# Substitutions in a minibinder against human protocadherin gamma-A6

Our starting design is a helical minibinder of 93 residues, resting three of its helices against a cadherin domain of human protocadherin gamma-A6. The structures and binding effects we will discuss all come from calculation, with no measurement behind them.

The target: TQPVYRVSVPENLPVGTPVLAVTATDQDEGVHGEVTYSFVKITEKISQIFCLNVLTGEISTSANLDYEDSSFYELGVEARDGPGLRDRAKVLITILDVNDNVPEV

The starting design: SPSLAELARAVERALQRRDVEEFVRILRRYRPSDSQYYDVANLIHTVAGIRDEEGRRELFRLRRELFEAAERGDGRAFEIAVEIFRVAIRYRQ

A model of the two together, with the target as the first chain:
Amino acid sequence: TQPVYRVSVPENLPVGTPVLAVTATDQDEGVHGEVTYSFVKITEKISQIFCLNVLTGEISTSANLDYEDSSFYELGVEARDGPGLRDRAKVLITILDVNDNVPEV
Amino acid sequence: SPSLAELARAVERALQRRDVEEFVRILRRYRPSDSQYYDVANLIHTVAGIRDEEGRRELFRLRRELFEAAERGDGRAFEIAVEIFRVAIRYRQ
């Protein structure tokens, strides 16, 4: 099981860009019900910057990233397989400072 | 009560059909919790793939309002979620 996902993304990503997908591993042998994904203890700021697809585990941006506002985010993601099984992961997202106007000589 | 997966799939189908009345029926039947409203809003946002600047701005404002309403428990989450759905189908693609 991978408890920590790490990714770096540039601050100039277009809104709606996929950042990564978390994937729950079914360790109980065989097929269970559908797996769903939710943020753990989300804040207003996180909910406005990132979206998590409940069915696929894909995290994407929902607002522009701004390195000057924050260069790092820690998100908790919970996966459920049926009524009682939970698996949690931590997602660490580093925002890369991008100079959009680098002179070319 | 229905699972989050069942709710999410029903919402996804309603969104693909652009069927606001179906979405309202889903919400009335499933009665999402406050945290499930966040999950529903995230699903709508990601499935709709809104690229239009005005649509993204409206969605951003409505998602903020949803978060605040759900925390207060003032009963507005239902109507805000419906408005999020309407924005998604209006600006989709």

The binder's helix 1 lies against target T36, V54 and L55. Helix 3 crosses the middle of the site, touching target I42, C51, V54 and S62. Helix 4 meets the short target helix carrying E44, S47 and Q48. We compare each mutant with the incumbent, the best design so far, from which it is made.

## D to T at position 39

This first substitution is predicted to be severely damaging. Binder D39, on helix 3, rests against target V54, and with threonine there the complex cannot be modelled reliably. Aspartate's charge or shape may matter, or the branched threonine may sit badly in a helix. We keep the starting design.

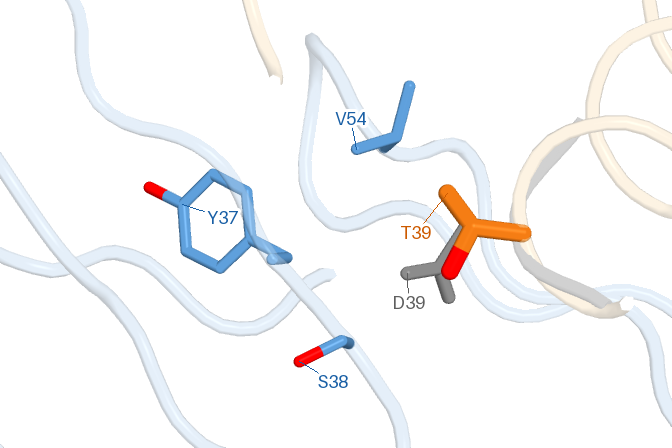
D to T at position 39 near target Y37, S38 and V54, with the old side chain gray, the new one orange and target residues blue. Throughout, dashed lines are the polar contacts of just the one model drawn; the description keeps to bonds found in a majority of the models.

## F to L at position 60

Leucine here scores far above the incumbent. On helix 4, the phenylalanine lies against target Q48 and A63; leucine lies against Q48 and S62, and its backbone hydrogen-bonds to Q48. Binder R63 and R64 gain hydrogen bonds too, to the target's F50 backbone and Q48 respectively. The smaller side chain probably lets the helix seat better. This mutant becomes the incumbent.

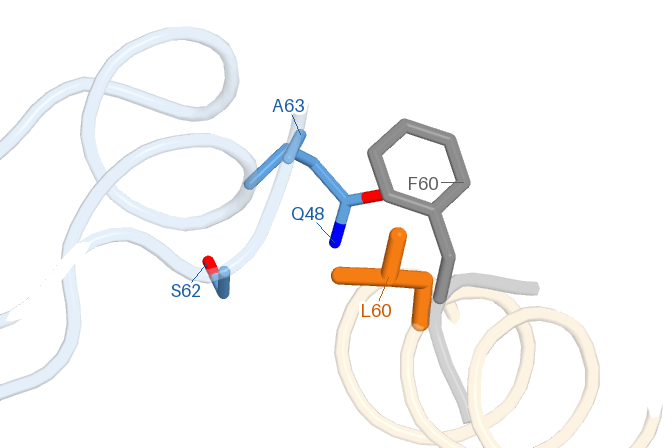
F to L at position 60, with target Q48, S62 and A63.

## R to K at position 63

The change to lysine is predicted to be neutral. Binder R63 hydrogen-bonds to target S62 and the backbone of S47 and F50, whereas lysine only grazes S47, Q48 and C51. Those bonds are apparently dispensable, at least with a long, positive replacement. Arginine stays.

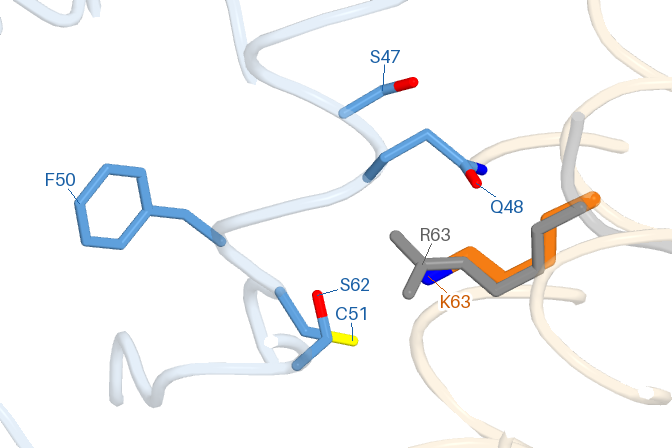
R to K at position 63, with target S47, Q48, F50, C51 and S62.

## L to V at position 4 and R to G at position 56

Together, these substitutions are far inferior by the score. Binder L4, on helix 1, spans target T36 and V54, but the shorter valine reaches only T36. On helix 4, glycine gives up the arginine's contact with target V15, and elsewhere binder D39 loses a hydrogen bond to target S38. This mutant alone cannot tell us which substitution is responsible.

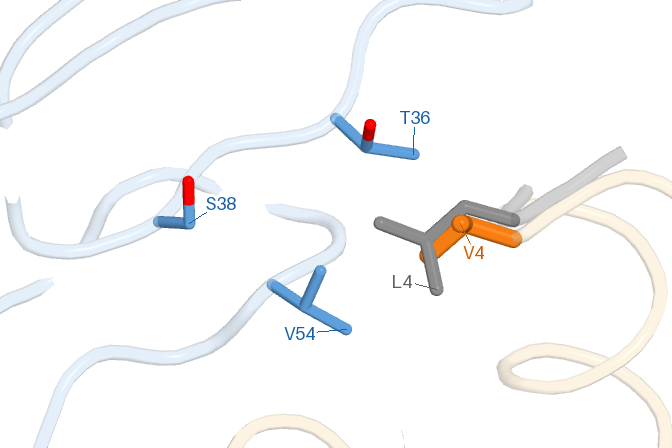
L to V at position 4, with target T36, S38 and V54.

## R to G at position 56 and E to L at position 68

This pair is predicted to be tolerated, without improving on the incumbent. Glycine again loses target V15. Leucine removes a negative charge near target E44, but hardly touches that residue. Unless the two effects cancel, binder R56 matters little, which points to valine at position 4 as the likelier problem in the previous mutant.

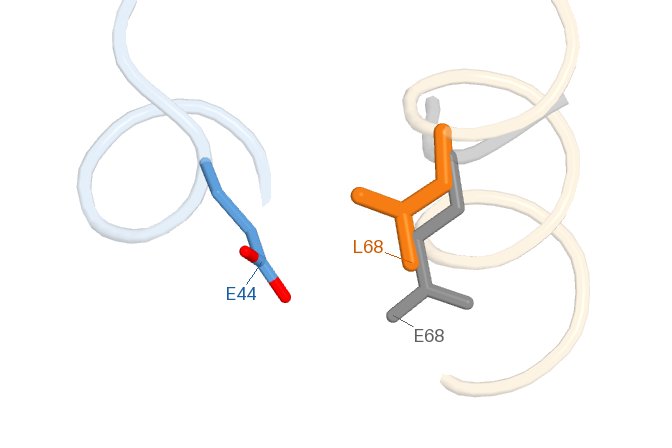
E to L at position 68, beside target E44.

## G to P at position 75

Proline is predicted to be strongly deleterious, leaving no dependable model of the complex. Binder G75 sits in a loop and has no lasting contact with the target, so contacts do not explain this. Perhaps the loop needs a backbone conformation that glycine allows and proline forbids.

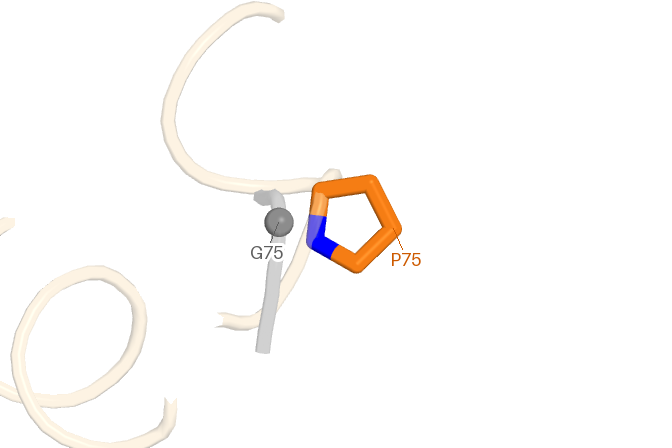
G to P at position 75, overlaid on the incumbent's pose, with no target residue near enough to draw.

## T to K at position 46 and R to F at position 63

The double mutant scores far below the incumbent and has no convincing placement on the target. In the incumbent, binder T46 touches target C51 and hydrogen-bonds to N53, while binder R63 bonds to a polar patch. Lysine may crowd the first site, and an aromatic ring may suit the second poorly; we cannot separate the two.

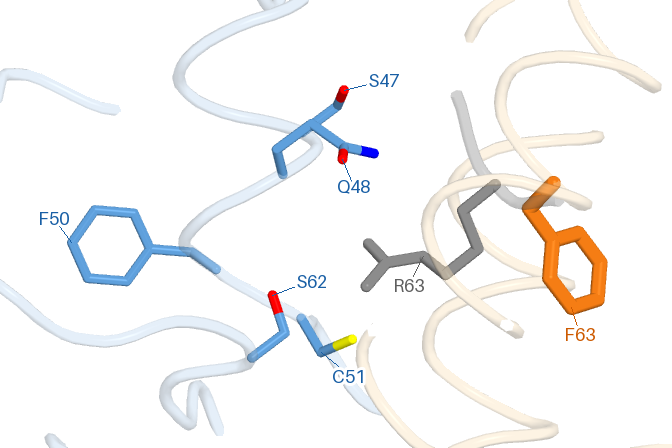
R to F at position 63, overlaid on the incumbent's pose, with target S47, Q48, F50, C51 and S62.

## L to N at position 4, A to V at position 8 and R to K at position 56

These three are predicted to be highly damaging, and the binder's placement becomes uncertain. Asparagine puts a polar group where leucine covers target T36 and V54, and valine adds bulk where alanine meets target L55. Since position 56, by target V15, accepts even glycine in one mutant, I suspect the helix 1 substitutions.

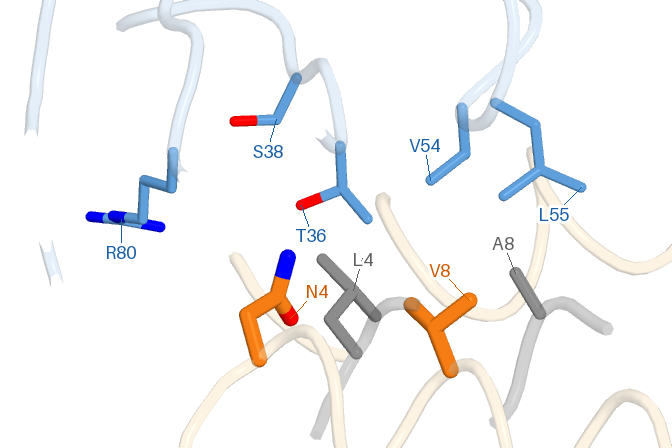
L to N at position 4 and A to V at position 8, with target T36, S38, V54, L55 and R80.

## N to Q at position 42 and T to A at position 46

This helix 3 pair is superior by the score. Binder N42 touches only target C51; glutamine, one carbon longer, reaches F39, C51 and L52 and hydrogen-bonds to the L52 backbone. Alanine gives up threonine's hydrogen bond to target N53 and makes only light contact. Better reach along the target strand is a plausible explanation, though the credit belongs to the pair. We carry both forward.

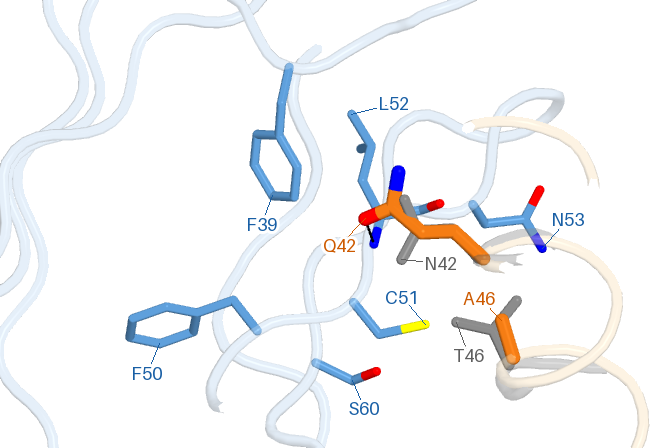
N to Q at position 42 and T to A at position 46, with target F39, C51, L52 and N53.

## F to Y at position 67

Tyrosine scores about level with the incumbent. Binder F67 covers target I42, T43, E44 and S47. Tyrosine keeps the first three contacts and adds hydrogen bonds to the backbone of I42 and E44, which may only repay the cost of taking its hydroxyl out of water. We keep phenylalanine.

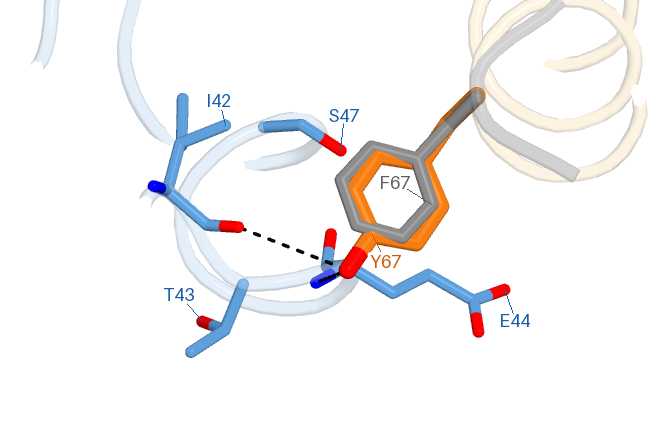
F to Y at position 67, with target I42, T43, E44 and S47.

## R to G at position 63 and R to T at position 64

Replacing both arginines is predicted to be very deleterious, and no trustworthy complex emerges. In the incumbent, binder R63 bonds to the target backbone at S47 and F50, while binder R64 forms a salt bridge with target E44 and a hydrogen bond with Q48. The short replacements lack that reach and charge, and may also weaken helix 4.

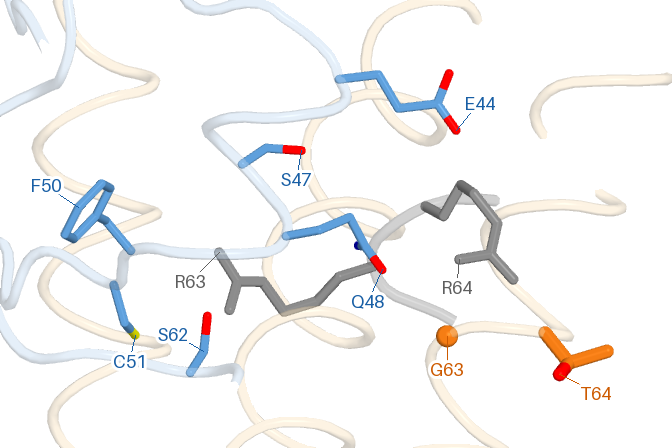
R to G at position 63 and R to T at position 64, overlaid on the incumbent's pose, with target E44, S47, Q48 and F50.

## R to H at position 9, Y to F at position 38 and L to H at position 43

The combination is predicted to be advantageous. Binder H9 trades arginine's salt bridge with target E34 for a hydrogen bond and still touches L55. Binder F38 settles against target I42 and S47, where tyrosine has no stable contact in the incumbent. Binder H43 lies along target N53, V54 and L55 and hydrogen-bonds to the V54 backbone, whereas leucine only brushes this region. Fuller coverage probably helps, but no substitution is isolated. All three enter the incumbent.

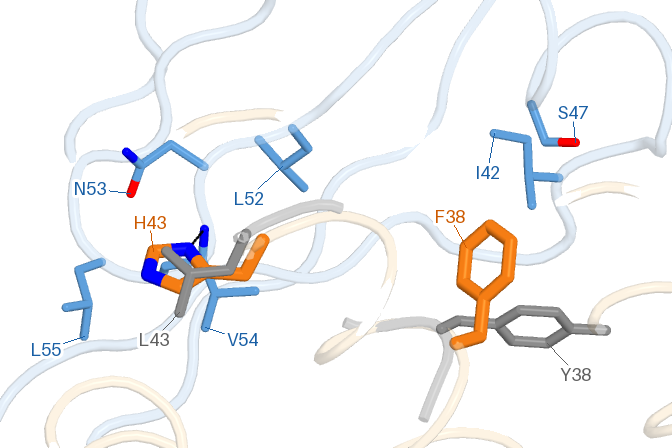
L to H at position 43 and Y to F at position 38, with target I42, S47, N53, V54 and L55.

## Q to N at position 42 and A to R at position 46

By the score, this mutant is greatly inferior. Asparagine keeps target F39 but loses C51 and L52. Arginine makes many more contacts than alanine, including a salt bridge with target E58 and a hydrogen bond to S60, yet binder H45 comes away from target C51. Lost reach at position 42, crowding at 46, or both may outweigh the new bonds.

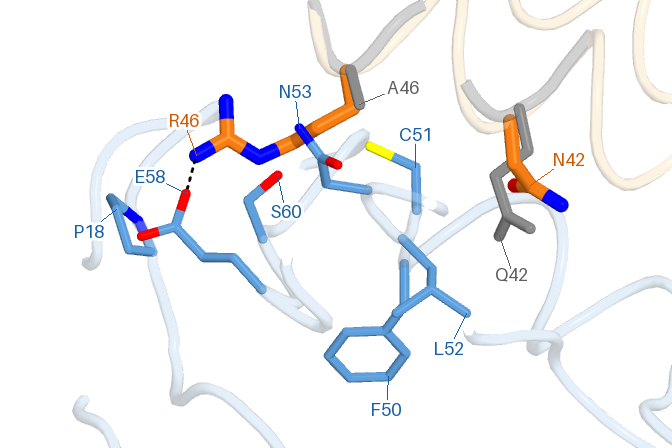
A to R at position 46 and Q to N at position 42, with target C51, L52, N53, E58 and S60.

## V to E at position 47, R to M at position 64 and E to D at position 68

We find this mutant scoring far below the incumbent. Binder E47 gains a hydrogen bond to target N53, which valine scarcely reaches, and D68 keeps a negative charge near target E44. Methionine loses arginine's contact with E44 and its bond to target Q48, and binder L60 loses its Q48 bond as well. That polar network seems the likeliest cause, though unproven.

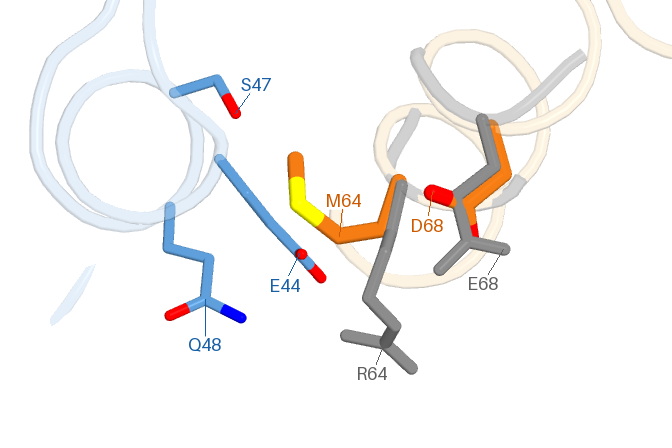
R to M at position 64 and E to D at position 68, with target E44, S47 and Q48.

## Q to R at position 42

Arginine is predicted to be neutral here, so glutamine stays. It retains target F39 and C51 but loses L52, backbone hydrogen bond included, while small contacts shift elsewhere. That bond is apparently not essential; a side chain long enough to span F39 and C51 may matter more.

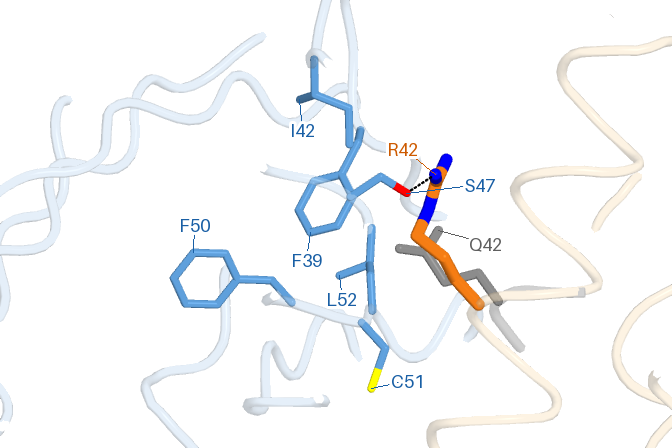
Q to R at position 42, with target F39, C51 and L52.

## H to D at position 43, H to T at position 45 and R to A at position 63

The prediction for this trio is severely damaging, with no reliable bound arrangement. It replaces the binder side chains that meet target N53 to L55, C51 and the S47 backbone, respectively. All three become shorter, and aspartate brings charge beside the hydrophobic target V54 and L55. Any of them could contribute.

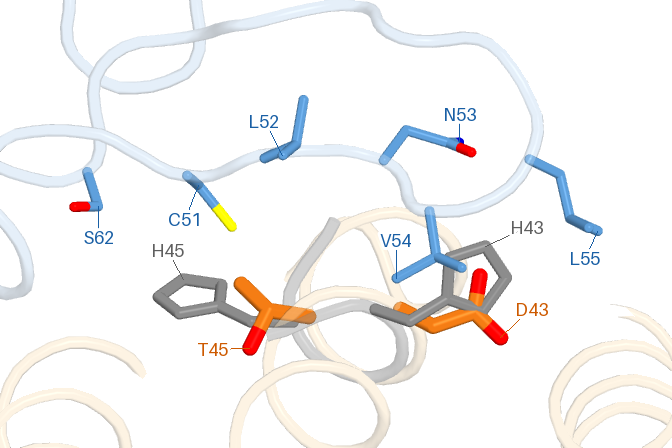
H to D at position 43 and H to T at position 45, overlaid on the incumbent's pose, with target C51, N53, V54 and L55.

## H to R at position 9 and L to F at position 60

Restoring these two starting residues is predicted to be strongly deleterious. Binder R9 bonds to the target's G33 backbone, abandoning histidine's contacts with E34 and L55. Binder F60 touches target Q48 but loses S62 and the backbone hydrogen bond. This fits the earlier preference for leucine, although position 9 may share the cost.

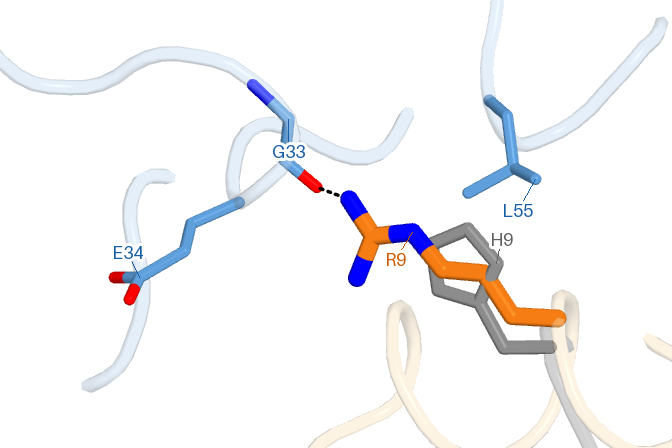
H to R at position 9, with target G33, E34 and L55.

## E to Y at position 68

Tyrosine is predicted to be tolerated, with no clear gain. It rests against target E44 and removes the binder's negative charge there. As the leucine mutant also suggests, this apparent repulsion seems to cost little, and glutamate stays.

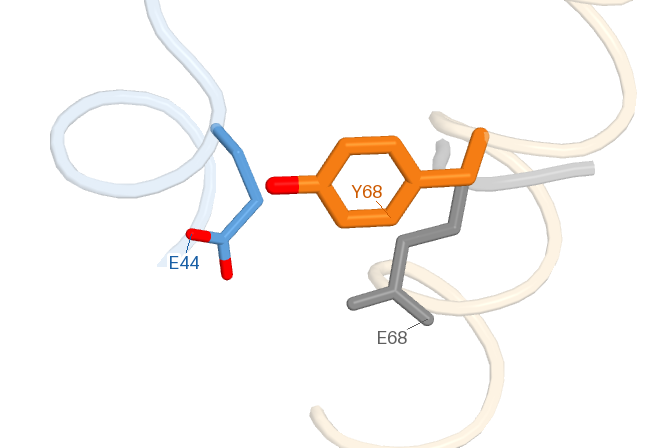
E to Y at position 68, beside target E44.

## What this target wants from a binder

The best design scores far above the start, and its interface is modelled with confidence. It carries R to H at position 9, Y to F at 38, N to Q at 42, L to H at 43, T to A at 46 and F to L at 60.

The final design: SPSLAELAHAVERALQRRDVEEFVRILRRYRPSDSQYFDVAQHIHAVAGIRDEEGRRELLRLRRELFEAAERGDGRAFEIAVEIFRVAIRYRQ

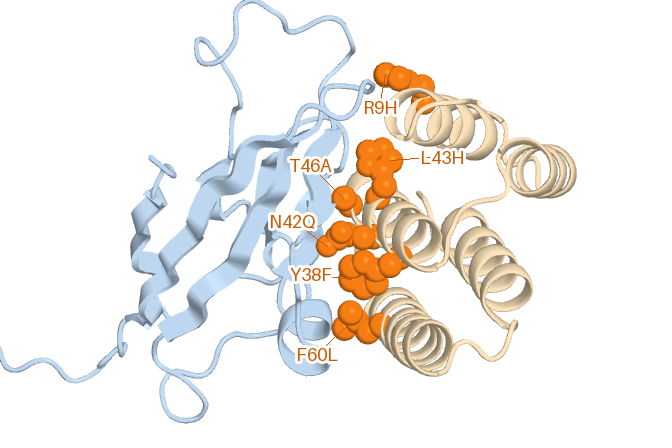
The final complex, target pale blue and binder pale orange, with side chains that differ from the start as orange spheres.

On binder helix 4, the predictions favor leucine over phenylalanine at position 60, against target Q48 and S62; this is the only gain traced to a single substitution. They accept arginine or lysine at 63 and either phenylalanine or tyrosine at 67. Less directly, they support arginine at 64, facing target E44 and Q48.

On helix 3, they favor aspartate over threonine at 39 and a long polar side chain at 42, spanning target F39 and C51. Combined substitutions support phenylalanine at 38 by target I42, histidine at 43 along target N53 to L55, and a small residue at 46. On helix 1, they point to leucine at 4, alanine at 8 and histidine at 9, covering target E34, T36, V54 and L55.

Binder positions 56 and 68 appear permissive. The predictions argue against proline in the loop at 75 and, more tentatively, against long, charged residues at 46 or shortening the side chains at 4, 63 and 64. An extra hydrogen bond or salt bridge does not by itself promise stronger predicted binding.